The target is an HMA domain-containing protein from a candidate division Zixibacteria bacterium: MKRLKITGMKCPECAQTIKNSLEKVDGVDSALVDLDKDEATIMFEGSGPNDEALITAVKDSGYTADVITPTSKK

The starting binder is an antibody Fv, with chains VH and VL: VH: QVQLQQSGPGLVKPSQTLSLTCAISGDSISNTWAGWNWIRQSPSRGLEWLGRILPHKKNGNDYALSVKSRITINPDTSKNQFSLQLNSVTPEDTAVYYCARENASLRNAIDIWGQGTLVTVSS VL: DIQMTQSPSSLSASVGDRVTITCRASQTVSKFLAWYQQKPGKAPKLLIYAASSLQSGVPSRFSGSGSGTDFTLTISSLQPEDFATYYCQQGLDDTTFGQGTKVEIK

The site centres on the target loop holding G8, K10 and C11, between a strand carrying K5 and T7 and a helix beginning at P12 and E13. L35, D36 and D38 form one flank, and the stretch from K59 to T64 forms the other. Binder residues are prefixed VH or VL and numbered sequentially along each chain; unprefixed residues belong to the target.

All structures here are models, and all binding outcomes are predictions drawn from them, not measurements. Each step mutates the template, the best design so far.

## Step 1: VH K57L and VH R107D

At first pass, VH K57L with VH R107D is predicted to hurt binding badly. In the template, VH K57 lies against L35 and D36 and forms a salt bridge with D38, while VH R107 hydrogen-bonds to Y63 and the S61 backbone. Leucine cannot form that bridge, and aspartate is much shorter than arginine and opposite in charge. The variant has no reliable pose, and either mutation could be responsible.

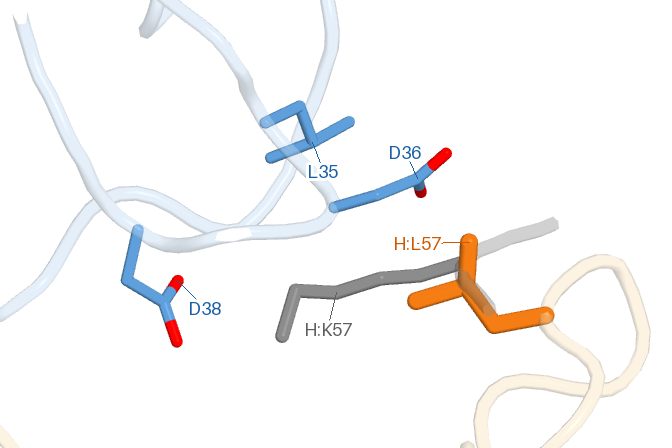
VH K57L, laid onto the template's pose near L35, D36 and D38, with the old side chain gray, the new one orange and target residues blue. These views use one predicted model apiece and draw its polar contacts as dashes; some don't hold up in repeat predictions, and the text doesn't count them.

## Step 2: VH K57R

Adding VH K57R should make binding weaker, according to the model. Arginine keeps the positive charge that pairs with D38, yet no dependable pose emerges. Charge alone seems insufficient, and lysine's slimmer tip may fit this flank better.

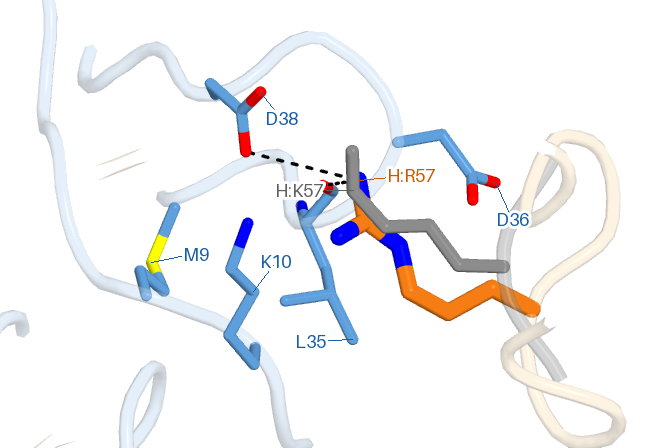
VH K57R with target K10, L35, D36 and D38.

## Step 3: VH R107M and VL L92G

Think of VH R107M with VL L92G as a predicted upgrade. VH M107 trades arginine's hydrogen bonds for packing against G62 and Y63, a surface suited to a flexible, nonpolar side chain. VL position 92 gives up its contacts with T7 and G8 and, as glycine, makes a backbone hydrogen bond to K10. VH N108 also gains a bond to the G8 backbone. The credit cannot be divided, and both mutations enter the template.

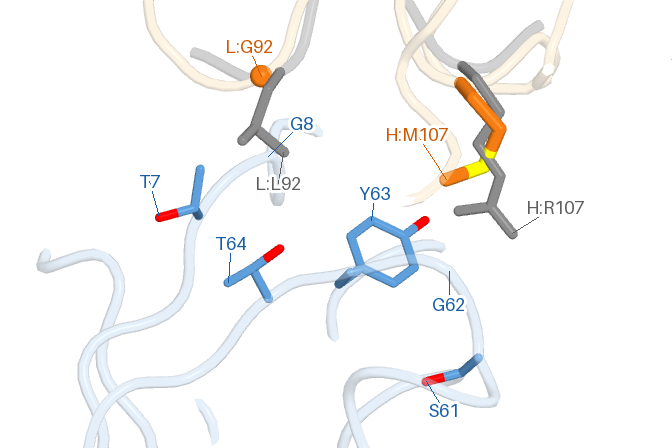
VH R107M and VL L92G with target T7, G8, S61, G62 and Y63.

## Step 4: VH A34I

The VH A34I change helps predicted binding. Neither residue touches the target steadily, but neighbouring VH W33 now rests against C11 and E13, while VH K57 loses contact with L35. The larger, branched side chain may act indirectly, bracing CDR-H1 so that the tryptophan meets the target. The mutation is kept.

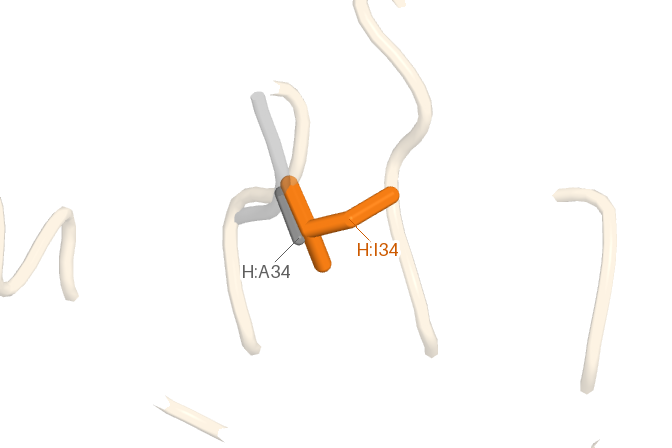
VH A34I, with no target residue near enough to draw.

## Step 5: VH S105A

The computed call for VH S105A is essentially no change. This CDR-H3 position has no stable target contact as serine or alanine, so removing the hydroxyl apparently costs little. The template keeps serine.

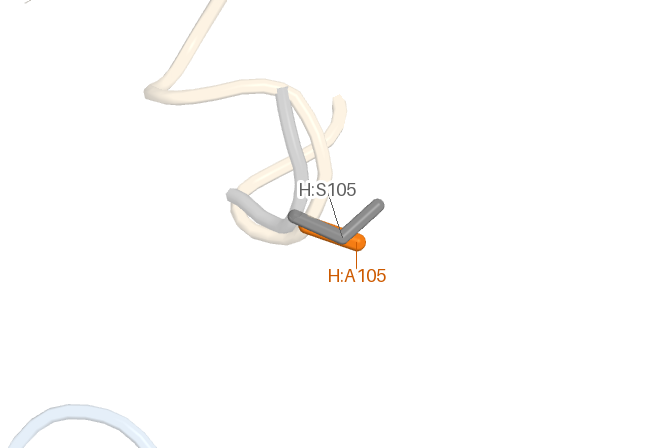
VH S105A, with no target residue in drawing range.

## Step 6: VH W33L and VH L54E

On a first look, VH W33L with VH L54E is expected to hurt binding severely. The template's VH W33 covers C11 and E13, and VH L54 lies against K10. Leucine offers less surface than tryptophan, and glutamate puts a charge where a nonpolar contact was. Either might matter, but the model cannot place this variant with confidence.

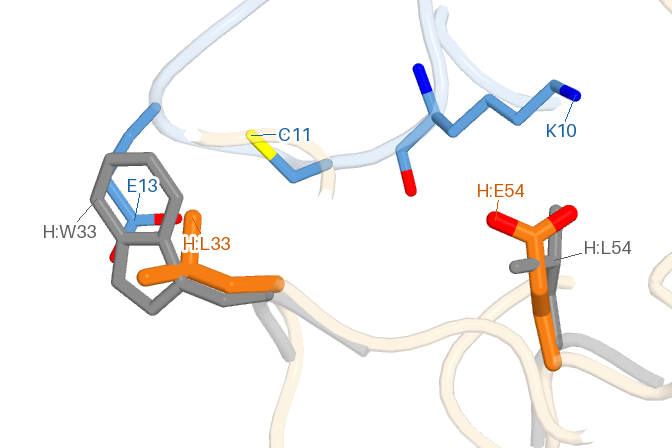
VH W33L and VH L54E, laid onto the template's pose beside K10, C11 and E13.

## Step 7: VH R52K and VL S30Y

Adding VH R52K and VL S30Y is predicted to make binding much weaker. VH R52 sits close to the like-charged K10, and lysine would not remove that repulsion. VL S30 hydrogen-bonds to the G62 backbone, where a tyrosine ring may be too large. With no trustworthy pose, the cause remains open.

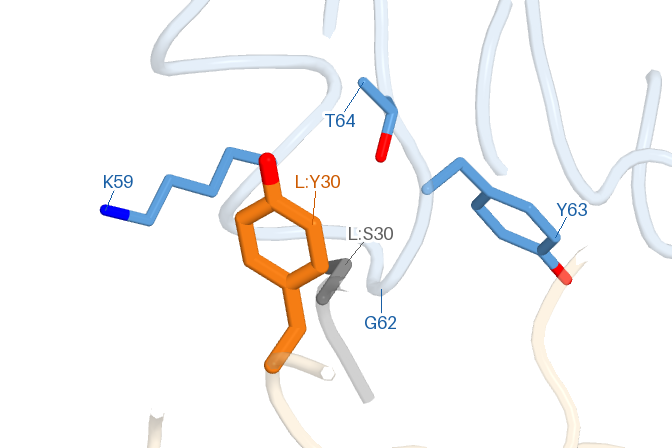
VL S30Y with target K59, G62, Y63 and T64.

## Step 8: VH S30T

VH S30T can be regarded as roughly neutral for predicted binding. Threonine adds one methyl group at a CDR-H1 position that makes no lasting target contact in either form. The template is unchanged.

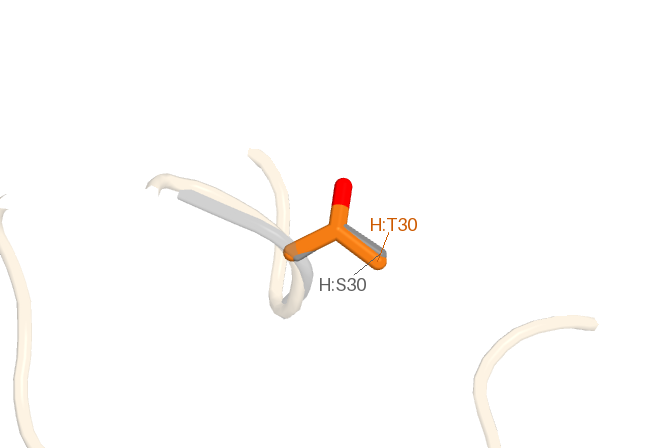
VH S30T, with no target residue close enough to show.

## Step 9: VL S30D and VL D93N

Together, VL S30D and VL D93N hurt modelled binding greatly. VL D30 gains a salt bridge with K59 and a hydrogen bond to T64, but gives up serine's bond to the G62 backbone, and VL K31 no longer packs against G62. VL N93 keeps a backbone bond to K10 but loses aspartate's contacts with T7 and G8. The new salt bridge apparently cannot repay the lost fit along the target backbone.

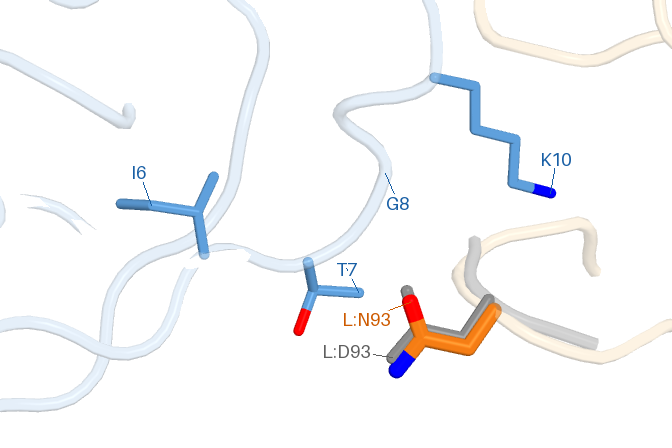
VL D93N with target T7, G8 and K10.

## Step 10: VH N108S

The prediction for VH N108S is a loss of binding. Asparagine both hydrogen-bonds to the G8 backbone and packs against K10, whereas serine only hydrogen-bonds to K10. Meanwhile, VL G91 gains a backbone bond to K10 and VL D93 loses one. Serine is probably too short to serve both target residues.

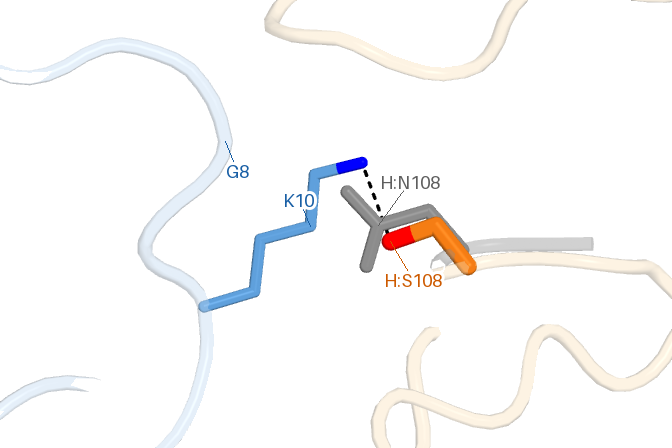
VH N108S with target G8 and K10.

## Step 11: VH S105A and VL F32M

At first pass, VH S105A with VL F32M is predicted to help binding greatly. VH A105 still stays clear of the target, and VL M32 touches G8 and Y63 just as phenylalanine did. Nearby, however, VL S30 gains a bond to the K59 backbone and packs against G62 and Y63, although VL D93 loses its backbone bond to K10.

Since VH S105A alone was neutral on this template, VL F32M is the likelier cause. Flexible methionine may let CDR-L1 settle closer than a rigid ring allows. Both mutations join the template.

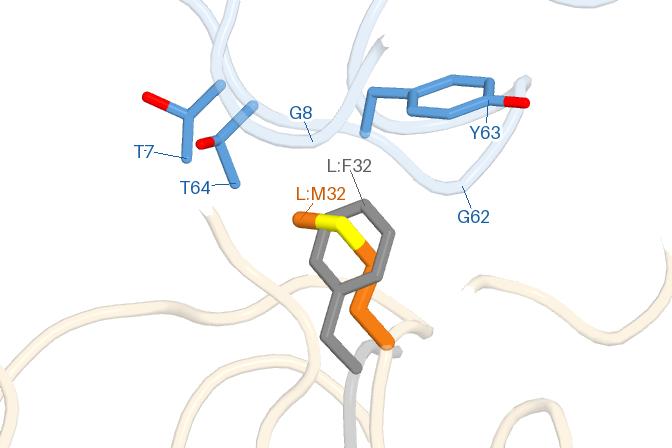
VL F32M with target T7, G8, G62 and Y63.

## Step 12: VL G91S and VL D93E

Introducing VL G91S and VL D93E should weaken binding sharply, by the model's estimate. In the template, VL G91 bonds to K10 through its backbone, and VL D93 forms a salt bridge with K5, packs against T7 and bonds to the G8 backbone. The replacements merely graze K10 and T7, respectively, and VH N108 and VL S30 also lose contacts. Each mutation adds bulk, suggesting that CDR-L3 has little room to spare.

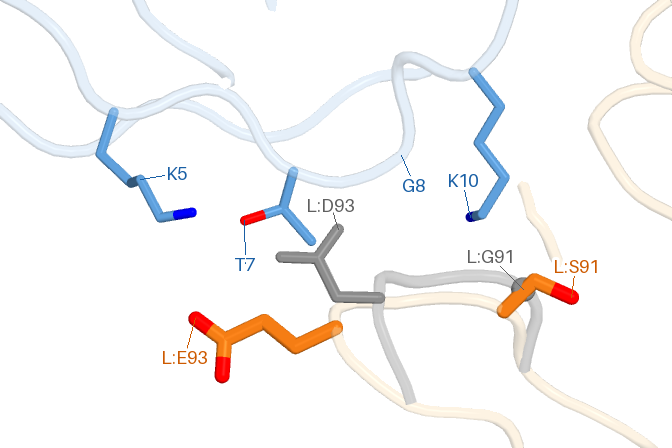
VL D93E and VL G91S with target K5, T7, G8 and K10.

## Step 13: VH K57Y

Think of VH K57Y as a large predicted downgrade. Tyrosine packs against L35 and D36 but cannot form the salt bridge with D38. VH T32 and VH H56 gain contacts with E13 and P12, while across the interface VL S30 and VL K31 lose hydrogen bonds to the K59 and G62 backbone. Together with step 2, this suggests that the position needs both lysine's charge and its shape.

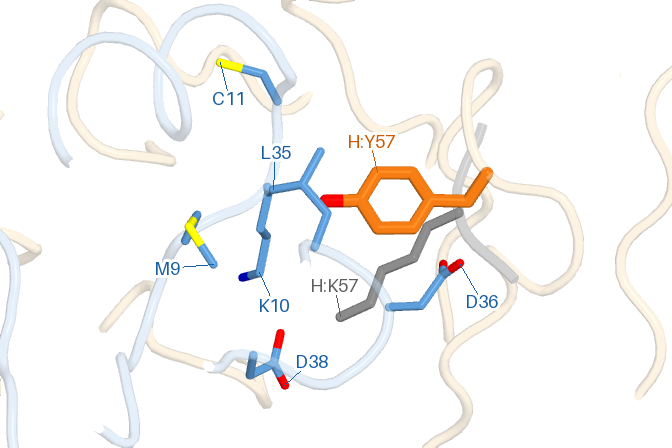
VH K57Y with target L35, D36 and D38.

## Step 14: VH M107R and VL S30N

The combination of VH M107R and VL S30N hurts predicted binding. Arginine recovers its hydrogen bonds to S61 and Y63 but forfeits methionine's packing. VL N30 keeps the bonds to the K59 and Y63 backbone but loses the one to G62. VL K31 also lets go of G62, and VL G91 of K10. Both substitutions may disturb the fit around G62, though neither is tested alone.

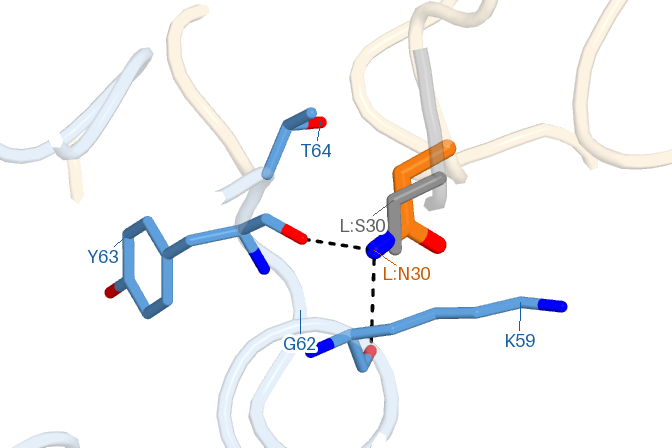
VL S30N with target K59, G62 and Y63.

## Step 15: VH T32N and VL V29S

The computed call for VH T32N with VL V29S is a loss. VH position 32 still rests on P12, and VL position 29 still only brushes G62 and T64, so the contacts do not explain the result.

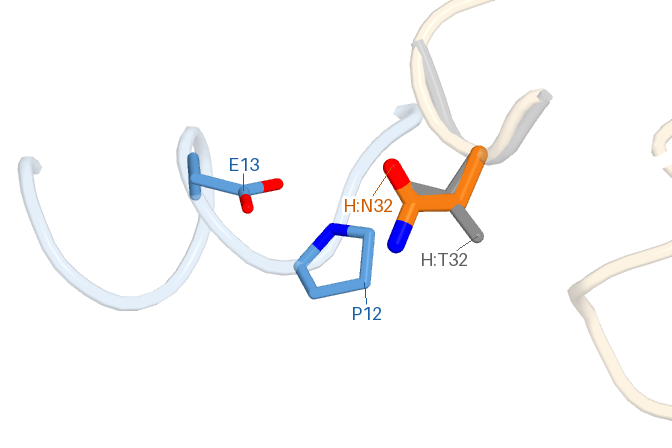
VH T32N with target P12 and E13.

## Step 16: VH L54F and VL M32F

On a first look, VH L54F with VL M32F is expected to hurt binding badly. Each ring keeps its predecessor's partners: K10 for VH F54, and G8 and Y63 for VL F32. Yet K10 loses its salt bridge with VH E102 and its packing with VH N108, and VH K57 shifts from D36 to L35. The outcome agrees with step 11, but crowding of K10 by VH F54 could also contribute.

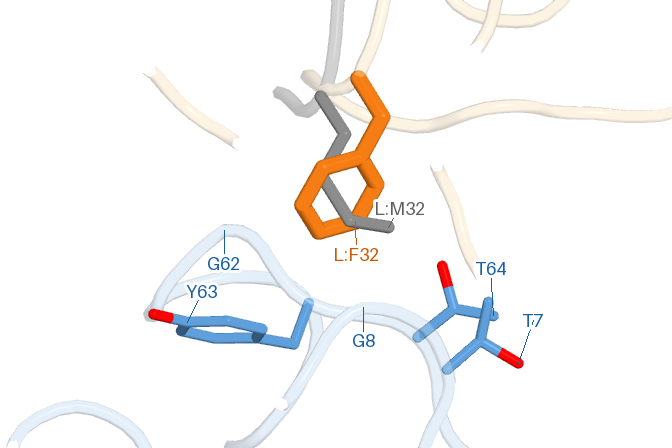
VL M32F with target G8, G62 and Y63.

## Step 17: VH N108M and VL V29A

Adding VH N108M and VL V29A is predicted to make binding far weaker. Methionine lacks the amide with which VH N108 bonds to the G8 backbone, a plausible cost given step 10. VL V29 has little target contact but may support its own loop. No reliable pose is found, and the two effects cannot be separated.

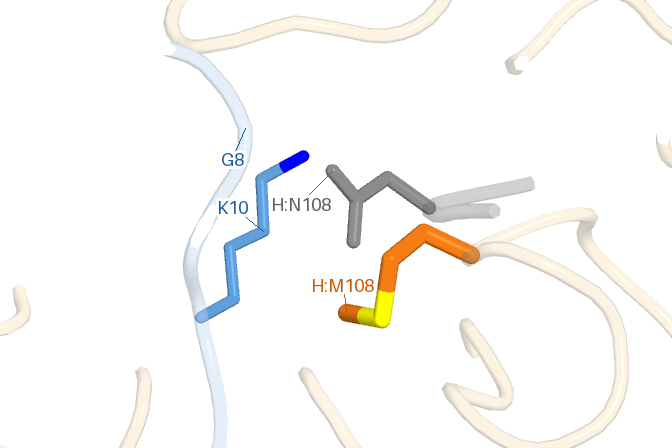
VH N108M with target G8 and K10.

## The final design

The best design is the template from step 11, carrying VH A34I, VH S105A, VH R107M, VL F32M and VL L92G. It has a confidently modelled interface and is predicted to bind far better than the starting Fv.

Its sequence is: VH: QVQLQQSGPGLVKPSQTLSLTCAISGDSISNTWIGWNWIRQSPSRGLEWLGRILPHKKNGNDYALSVKSRITINPDTSKNQFSLQLNSVTPEDTAVYYCARENAALMNAIDIWGQGTLVTVSS VL: DIQMTQSPSSLSASVGDRVTITCRASQTVSKMLAWYQQKPGKAPKLLIYAASSLQSGVPSRFSGSGSGTDFTLTISSLQPEDFATYYCQQGGDDTTFGQGTKVEIK

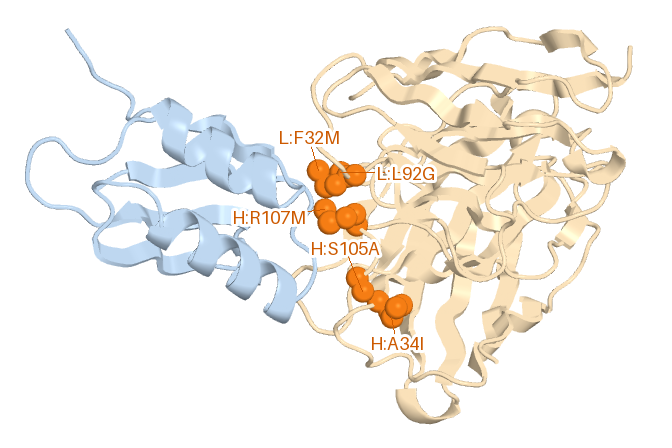
The final complex, with the target pale blue, the binder pale orange and side chains that differ from the start as orange spheres.

## What the target wants

The predictions favor a close enclosure around K10: VH E102 for the salt bridge, VH L54 for nonpolar packing, VH N108 to reach both K10 and G8, and glycines at VL 91 and 92 for backbone hydrogen bonds. Beside this, VL D93 offers a short acidic side chain to K5 and G8, and VH W33 covers C11 and E13, apparently supported by VH I34.

On the flanks, the models favor lysine at VH 57 for D38, flexible methionines at VH 107 and VL 32 against Y63, and a small serine at VL 30 along the backbone from K59 to Y63. Several of these preferences rest on paired mutations and are correspondingly less certain. The predictions argue against replacing VH K57, even with arginine, adding bulk around K10 or G62, and trading backbone hydrogen bonds for a new salt bridge.